# Side-chain replacements at an antibody interface with a DUF4115 protein

The binder, an antibody Fv, covered a surface of short strands and proline- and glycine-rich loops on a DUF4115 domain-containing protein from a Planctomycetota bacterium. All structures and binding effects described here were predicted by a model, and none was measured experimentally.

Target sequence: MTPSLDPPIRAPSTVMEGGTLVVETAAGVKEVTIAIPGGGTRRVRVSNGRAEFLLPPGVRGGTPIFVGDGTKPVPFTTTVMVVGSP

Starting binder: VH: QVQLVQSGAEVKKPGASVKVSCKASGYISDKDFIVWVRQAPGQGLEWMGDLFLGSGITFYSENFKGRVTMTRDTSTSTVYMELSSLRSEDTAVYYCARREQLRTYLEHWGQGTLVTVSS VL: DIQMTQSPSSLSASVGDRVTITCQASQDIDDFISWYQQKPGKAPKLLIYYGKYLQDGVPSRFSGSGSGQDYTLTISSLQPEDFATYYCLQSRSYSRTFGQGTKLEIK

Here is the predicted structure of the unmutated complex.
């Protein structure tokens, strides 16, 4: 049985404007940090290995969202690009 | 090793526009931002806006929305800030700074560009 | 917008003194605060990020503390090169705001 080697967080590479970003987390991660240029920085609590975040209005396609595992001073970070509706 | 070099001082009349350049050298990522901050004589620092190097998307302070435009030229690693409809109170030193990805603090700063708006 | 009230606006102190500078945010900023030193004619220099983490190359006499709405920059033993103006910056919101600054003069 190969153990699941998980990074602290996983997120999709993209999210649609107005969509919900779902971040999956390893055990022990209690919150994630979400930095939205133009939308501020916030902490989102993890429930059942997931953090869900509805993008606020005005987060346009081409915006990078940075998601961190909340560790300081150097968190594990992944990037989600916002894409516009077709 | 990151260096931000800004264009030289400018003197403008009220109602004109000014375009300040900020050329980055050294290790700069398309995941970084260039941030513009100004400082009027004898006063504090004021955030103007951010430009994301990867896509060129911009985020402006409401105090400058409608008068500020930030653009990039990826071939020369240069970002531009243009401020229009200048007034005497726009006299300030204009700084560019680099902001890395998730980091929300301003790690590297350009030398500043004095813009004087004479009535 | 989140207002940052920085105090004092100026102070004079002697070499070796312990100096504290405070910033109060109009709402909880969750440690999204950074501190800058600016000398006349120079760009600001980052000292402290995320409330308490010392930037590389900054002397250990500088420290940051606080939480919620109330944050402090401390210089434990003032040196002649610490003459400068100090600014806090909140980055909890998109509309970043600086404190109005503290001018530190060395006697």
């Amino acid at each position: 049985m190969t153990p699941s080697l998980d990074p602290p967080i996983r997120a999709p590479s993209t999210v649609m404007e107005g969509g919900t970003l779902v971040v999956e987390t390893a055990a022990g991660v209690k919150e994630v940090t979400i930095a939205i240029p133009g939308g501020g920085t916030r902490r989102v609590r993890v429930s059942n290995g997931r953090a869900e975040f509805l993008l606020p209005p005005g987060v346009r396609g081409g915006t990078p969202i940075f998601v961190g595992d909340g560790t300081k001073p150097v968190p594990f970070t992944t990037t989600v690009m916002v894409v516009g509706s077709p | 090793q990151v260096q931000l070099v800004q264009s030289g001082a400018e003197v403008k009349k009220p109602g004109a526009s000014v375009k300040v350049s900020c050329k980055a050298s050294g290790y700069i990522s398309d995941k970084d931002f260039i941030v513009w901050v100004r400082q009027a004589p004898g006063q504090g620092l004021e955030w103007m806006g951010d430009l994301f190097l990867g896509s060129g998307i911009t985020f402006y302070s409401e105090n400058f929305k409608g008068r500020v435009t930030m653009t990039r030229d990826t071939s020369t690693s240069t970002v531009y800030m243009e401020l229009s409809s200048l007034r005497s109170e726009d006299t300030a030193v204009y700084y560019c700074a680099r902001r890395e990805q998730l980091r929300t603090y301003l790690e590297h700063w350009g030398q500043g560009t004095l813009v004087t708006v004479s009535s | 917008d989140i207002q940052m009230t920085q105090s004092p606006s100026s102070l004079s102190a002697s070499v070796g003194d312990r100096v504290t500078i405070t910033c109060q945010a109009s709402q909880d900023i969750d440690d999204f605060i950074s501190w800058y030193q600016q000398k006349p004619g120079k760009a600001p220099k980052l000292l402290i990020y995320y409330g308490k983490y010392l930037q590389d190359g900054v002397p250990s006499r500088f420290s940051g503390s606080g939480s919620g709405q109330d944050y402090t920059l401390t210089i434990s033993s003032l040196q002649p090169e610490d003459f400068a103006t100090y600014y806090c910056l909140q980055s909890r919101s998109y509309s970043r705001t600086f404190g109005q600054g503290t001018k530190l003069e060395i006697k």

Binder residues are labelled HC (heavy chain) or LC (light chain) and numbered sequentially along each chain; unlabelled residues belong to the target. Each mutant was built on and compared with the reference, the best design up to that point.

## Contacts in CDR-H2 and the light chain

HC F52Y came out behind the starting design in the prediction. The phenylalanine in CDR-H2 had rested against P64 and M81. The mutant could not be placed reliably, but a hydroxyl may be unwelcome on this nonpolar patch.

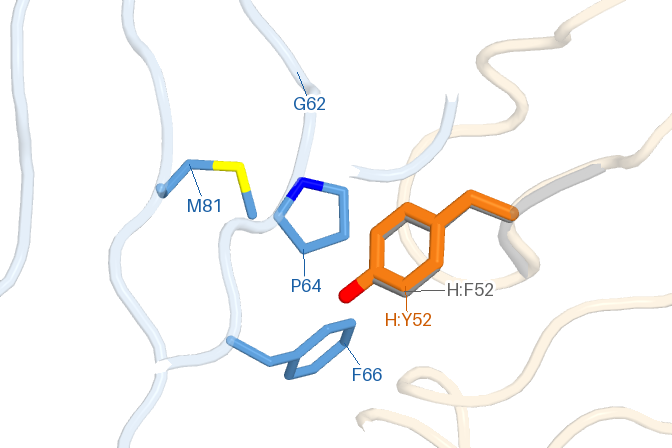
HC F52Y near P64 and M81, with the old side chain gray, the new one orange and target residues blue. These views use one predicted model apiece and draw its polar contacts as dashes; the text follows the consensus of the predictions, so the two can differ.

HC I57Y + LC Y94Q also underperformed in silico. HC I57 had lain against R60, G62 and T63, and LC Y94, in CDR-L3, against P37, G38 and G39. The new pose was uncertain, and neither replacement could be blamed alone.

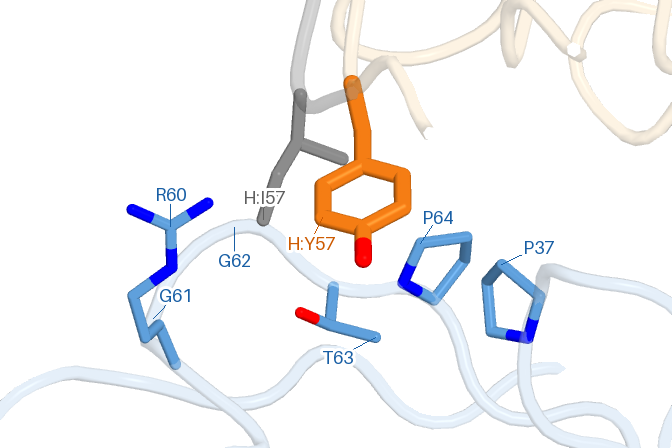
HC I57Y beside R60, G62 and T63.

LC Y53L was expected to be a weaker binder. The CDR-L2 tyrosine had covered K72 and P73. No dependable pose emerged, although a flat ring plausibly suits these side chains better than a branched leucine.

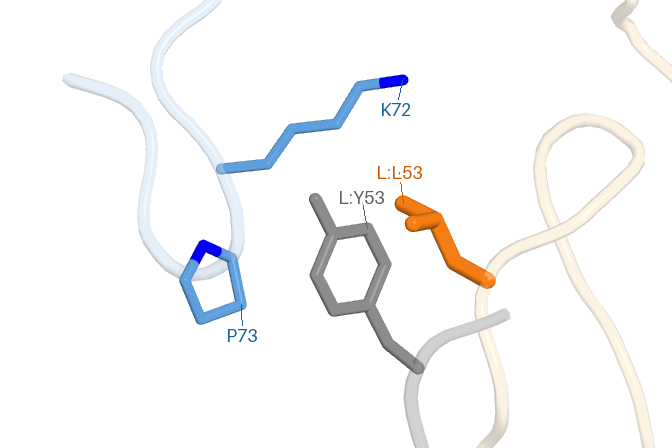
LC Y53L next to K72 and P73.

## The central strands and neighbouring loops

With HC L102M + LC S93Q, the modelled interface improved greatly, and this mutant became the reference. HC M102, in CDR-H3, kept the leucine's contacts with A35, F66 and T77 and also reached T33 and G68, perhaps because its unbranched chain could spread along the strands. LC S93 had only grazed G40, and the glutamine found no lasting partner. Some light-chain contacts with T41 and K72 disappeared. The methionine was the likelier contributor, but it was not tested alone.

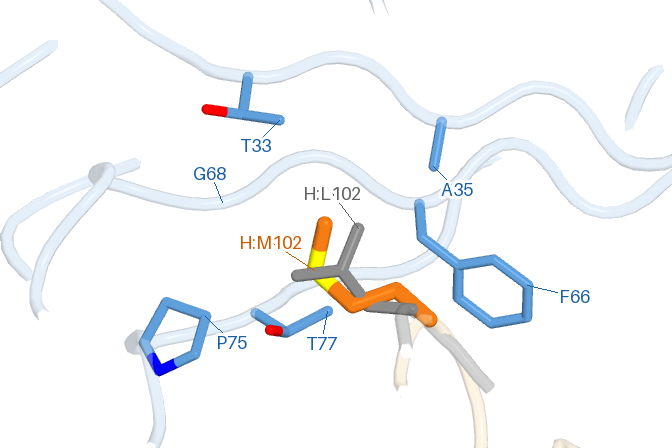
HC L102M among T33, A35, F66, G68 and T77.

LC Y94L scored below the reference. Leucine touched P37 and G38 just as tyrosine had, and LC F32 and LC R92 regained contacts with T41, so the contacts did not explain the decline.

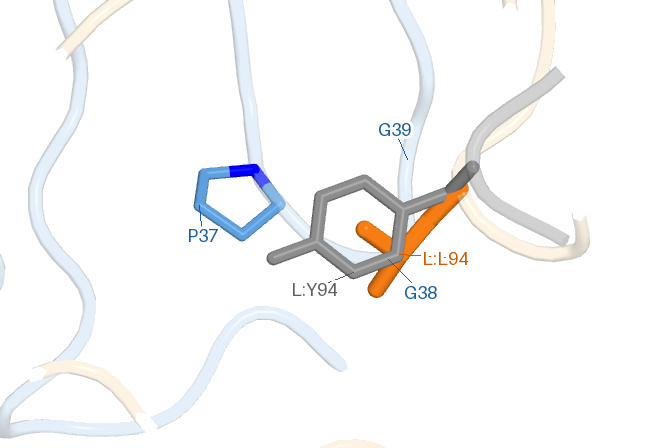
LC Y94L beside P37, G38 and G39.

HC F52L fell far behind in the prediction and gave no trustworthy pose. Together with the tyrosine result, this suggested that P64 and M81 favor a partner that is both aromatic and fully nonpolar.

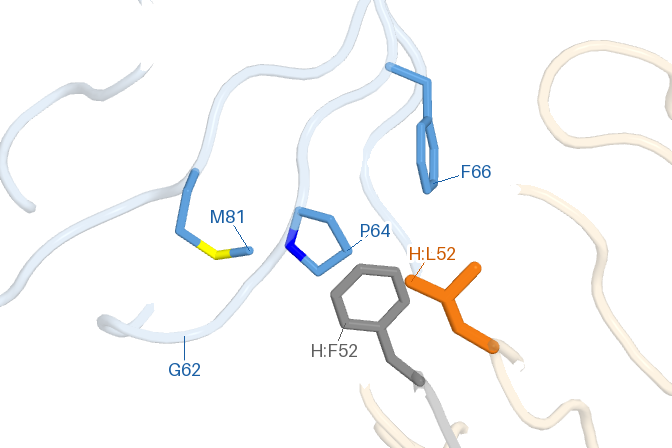
HC F52L near P64 and M81.

HC R103F outperformed the reference in silico and was carried forward. The CDR-H3 arginine had touched V74, whereas phenylalanine lay against P75, and HC Q101 gained a hydrogen bond to T77. Aromatic rings often pair well with proline, which may have helped in this pose.

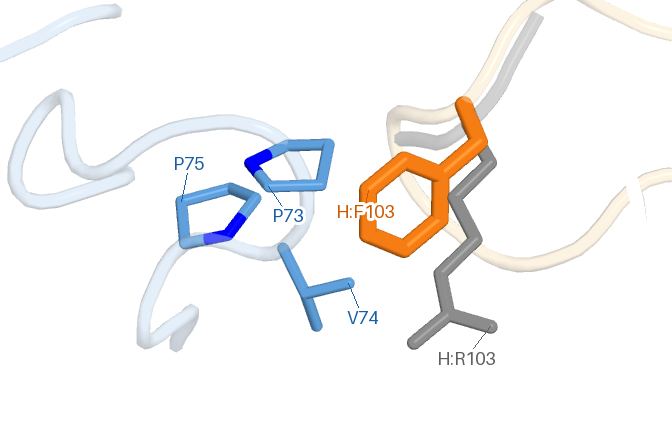
HC R103F beside P73, V74 and P75.

## The G62 and K72 loops and CDR-H3

HC S55N came out ahead in the prediction and became the reference. Like serine, the CDR-H2 asparagine hydrogen-bonded to the G62 backbone. However, it no longer packed against that glycine, HC F52 lost M81 and HC I57 lost T63, leaving the gain unexplained.

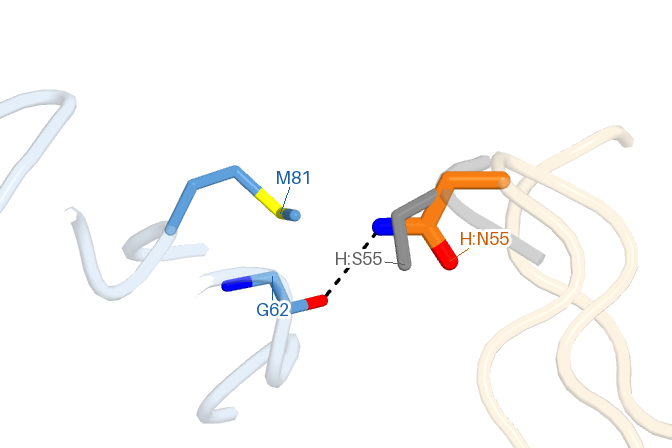
HC S55N near G62 and M81.

The modelled interface deteriorated sharply with LC Y53P. Proline kept no stable hold on the target where tyrosine had covered K72 and P73, and new contacts from LC D30 and LC F32 to R43 did not compensate. As with leucine, loss of the aromatic ring was a plausible cause, and proline may also have strained the loop.

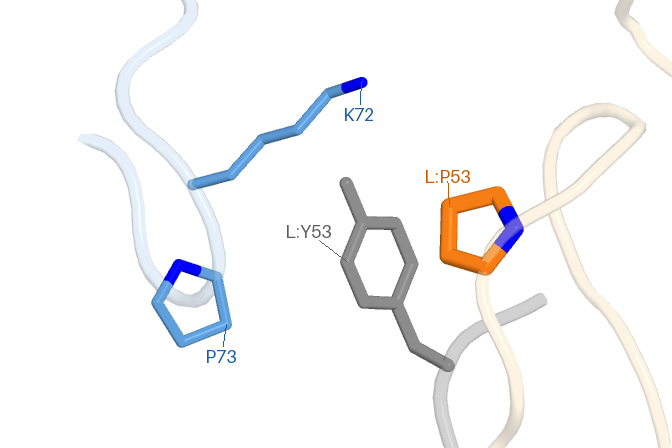
LC Y53P next to K72 and P73.

HC Q101P scored below the reference. Proline still touched F66 but could not form the glutamine's hydrogen bond to T77. That loss, or a stiffer CDR-H3, may have outweighed gains elsewhere, including a salt bridge from LC D31 to R43.

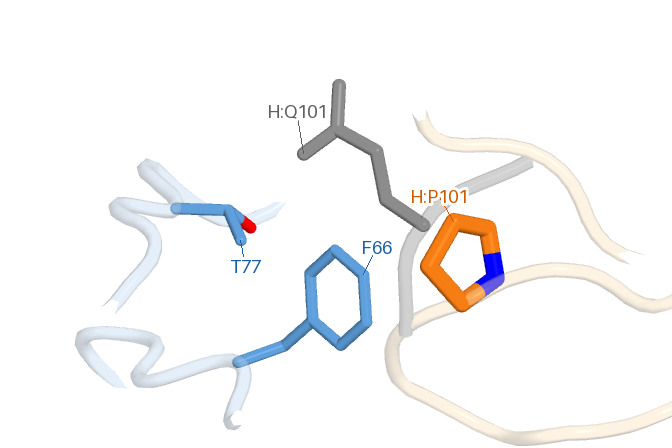
HC Q101P beside F66 and T77.

HC N55T + HC F103R + LC R92T was expected to be a stronger binder and became the reference. HC T55 kept the hydrogen bond to the G62 backbone and restored packing there. HC R103, the starting residue again, gave up P75, and LC T92 lost the arginine's bond to the T41 backbone; neither made steady contact.

The binder also shifted on the target. HC F33 moved from P37 to P64, HC F52 regained M81 and HC I57 regained T63, while contacts with R60 vanished. The gain may have come from this repositioning, but it could not be assigned to any single replacement.

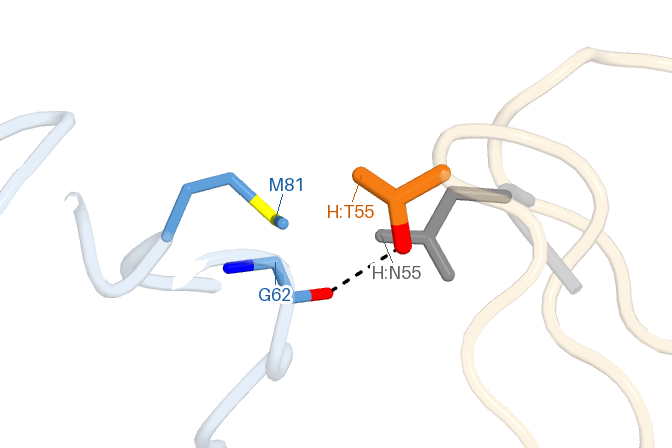
HC N55T near G62 and M81.

## The F76 region and CDR-L3

HC I57S + HC M102F + LC F32W underperformed in silico by a wide margin, and the pose moved. HC S57 traded packing on G62 and T63 for a hydrogen bond to the G62 backbone. HC F102 kept F66 and T77 and reached P75, but lost the methionine's contacts with F76 and T78. In CDR-L1, LC F32 had covered K72, P75 and F76, whereas tryptophan met T41. LC Q93 also left F76, and LC Y53 lost a hydrogen bond to the K72 backbone. The bulkier side chains may have displaced the binder, though the three effects were inseparable.

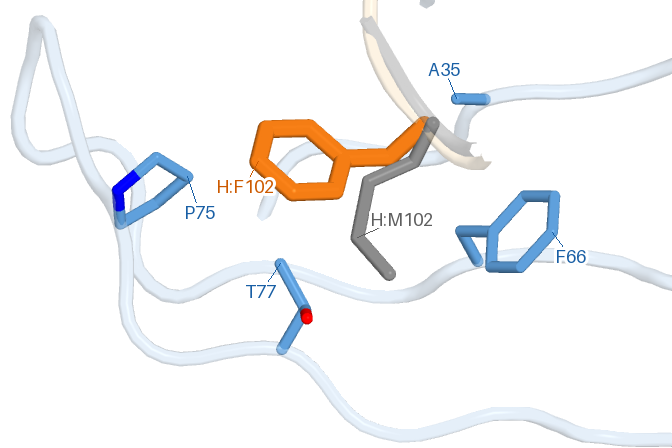
HC M102F near F66, P75 and T77, with the old binder laid onto the new pose.

LC F32M + LC Y50M came out behind in the prediction. LC M32 merely brushed F76, while LC M50, in CDR-L2, preserved the tyrosine's contacts with K72, P73 and P75. LC Y53 again lost its hydrogen bond. Reduced coverage of this loop may have outweighed renewed R60 contacts and a salt bridge from LC D31 to K72.

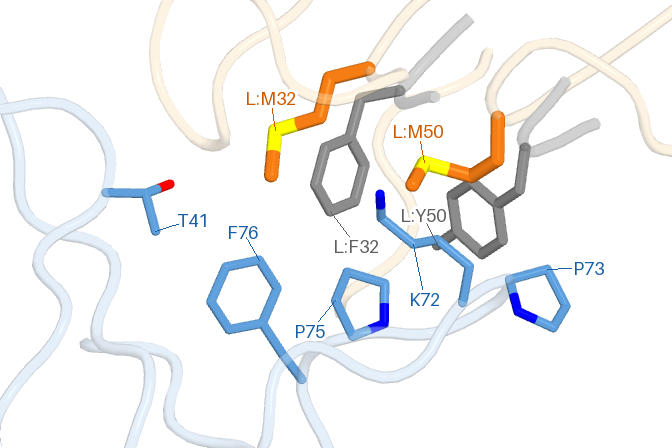
LC F32M and LC Y50M around K72, P73, P75 and F76.

LC Y94D was expected to be a much weaker binder. In the reference, the tyrosine packed against A35, I36, P37 and F66 and hydrogen-bonded to the backbones of A35 and P64. Aspartate touched only G38, the pose shifted, and HC M102 lost F76 and T78. A short, charged side chain probably could not fill this largely nonpolar site.

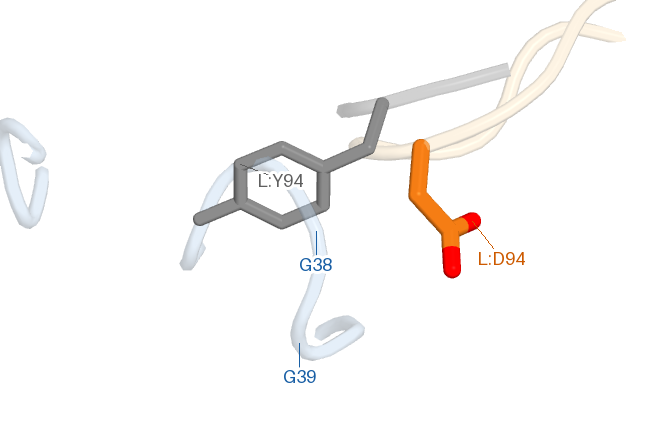
LC Y94D beside G38 and G39, with the old binder laid onto the new pose.

HC F33W + LC Y94F scored far below the reference, with no reliable pose. HC F33, in CDR-H1, had rested on P64 and F66, where tryptophan may have been too large. LC F94 lacked the tyrosine's hydrogen-bonding hydroxyl. Either replacement, or both, could have been responsible.

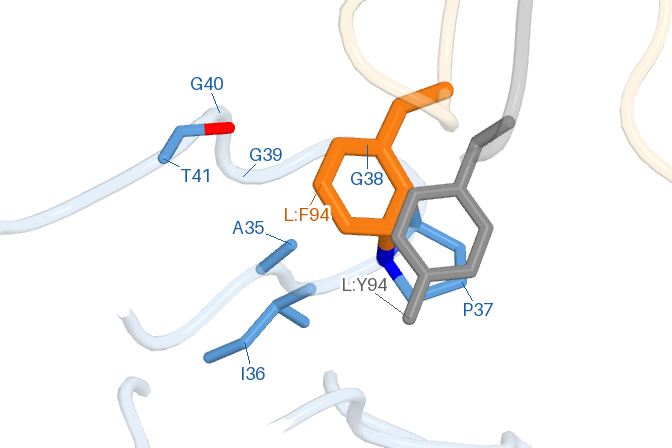
LC Y94F near A35, I36 and P37.

## The resulting interface

The best design carried HC S55T + HC L102M + LC R92T + LC S93Q. It came out far ahead of the start in the prediction, and its interface was modelled with confidence.

Final binder: VH: QVQLVQSGAEVKKPGASVKVSCKASGYISDKDFIVWVRQAPGQGLEWMGDLFLGTGITFYSENFKGRVTMTRDTSTSTVYMELSSLRSEDTAVYYCARREQMRTYLEHWGQGTLVTVSS VL: DIQMTQSPSSLSASVGDRVTITCQASQDIDDFISWYQQKPGKAPKLLIYYGKYLQDGVPSRFSGSGSGQDYTLTISSLQPEDFATYYCLQSTQYSRTFGQGTKLEIK

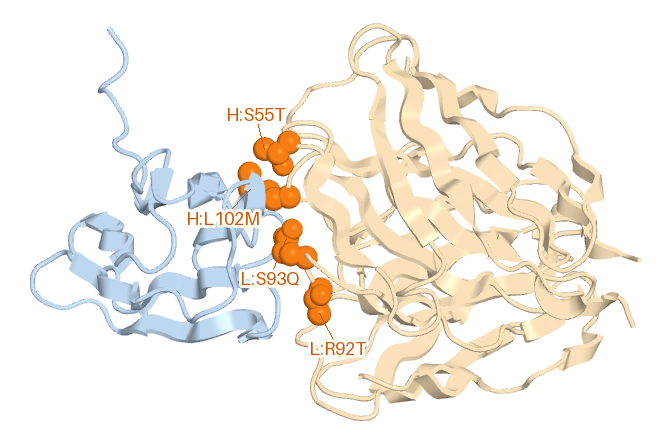
The final complex, with the target pale blue, the binder pale orange and side chains that differ from the start as orange spheres.

The predictions favored nonpolar coverage of P64, F66, F76 and M81, with phenylalanines at HC 33 and HC 52, a flexible methionine at HC 102, and glutamine at LC 93 lying against A35, F66 and F76. They favored tyrosine at LC 94, which supplied both packing and backbone hydrogen bonds. At G62, they favored a small hydrogen-bond donor at HC 55 beside isoleucine at HC 57. The loop from K72 to F76 was best served by aromatic rings at LC 32, LC 50 and LC 53, with LC D30 forming salt bridges to R43 and K72.

The predictions argued against replacing HC F52, LC Y53 or LC Y94 with leucine, adding a hydroxyl at HC 52, placing a negative charge at LC 94, or introducing proline at LC 53 or HC 101. Larger rings at HC 33, HC 57, HC 102 and LC 32 also fared poorly, although each was tested only alongside other replacements.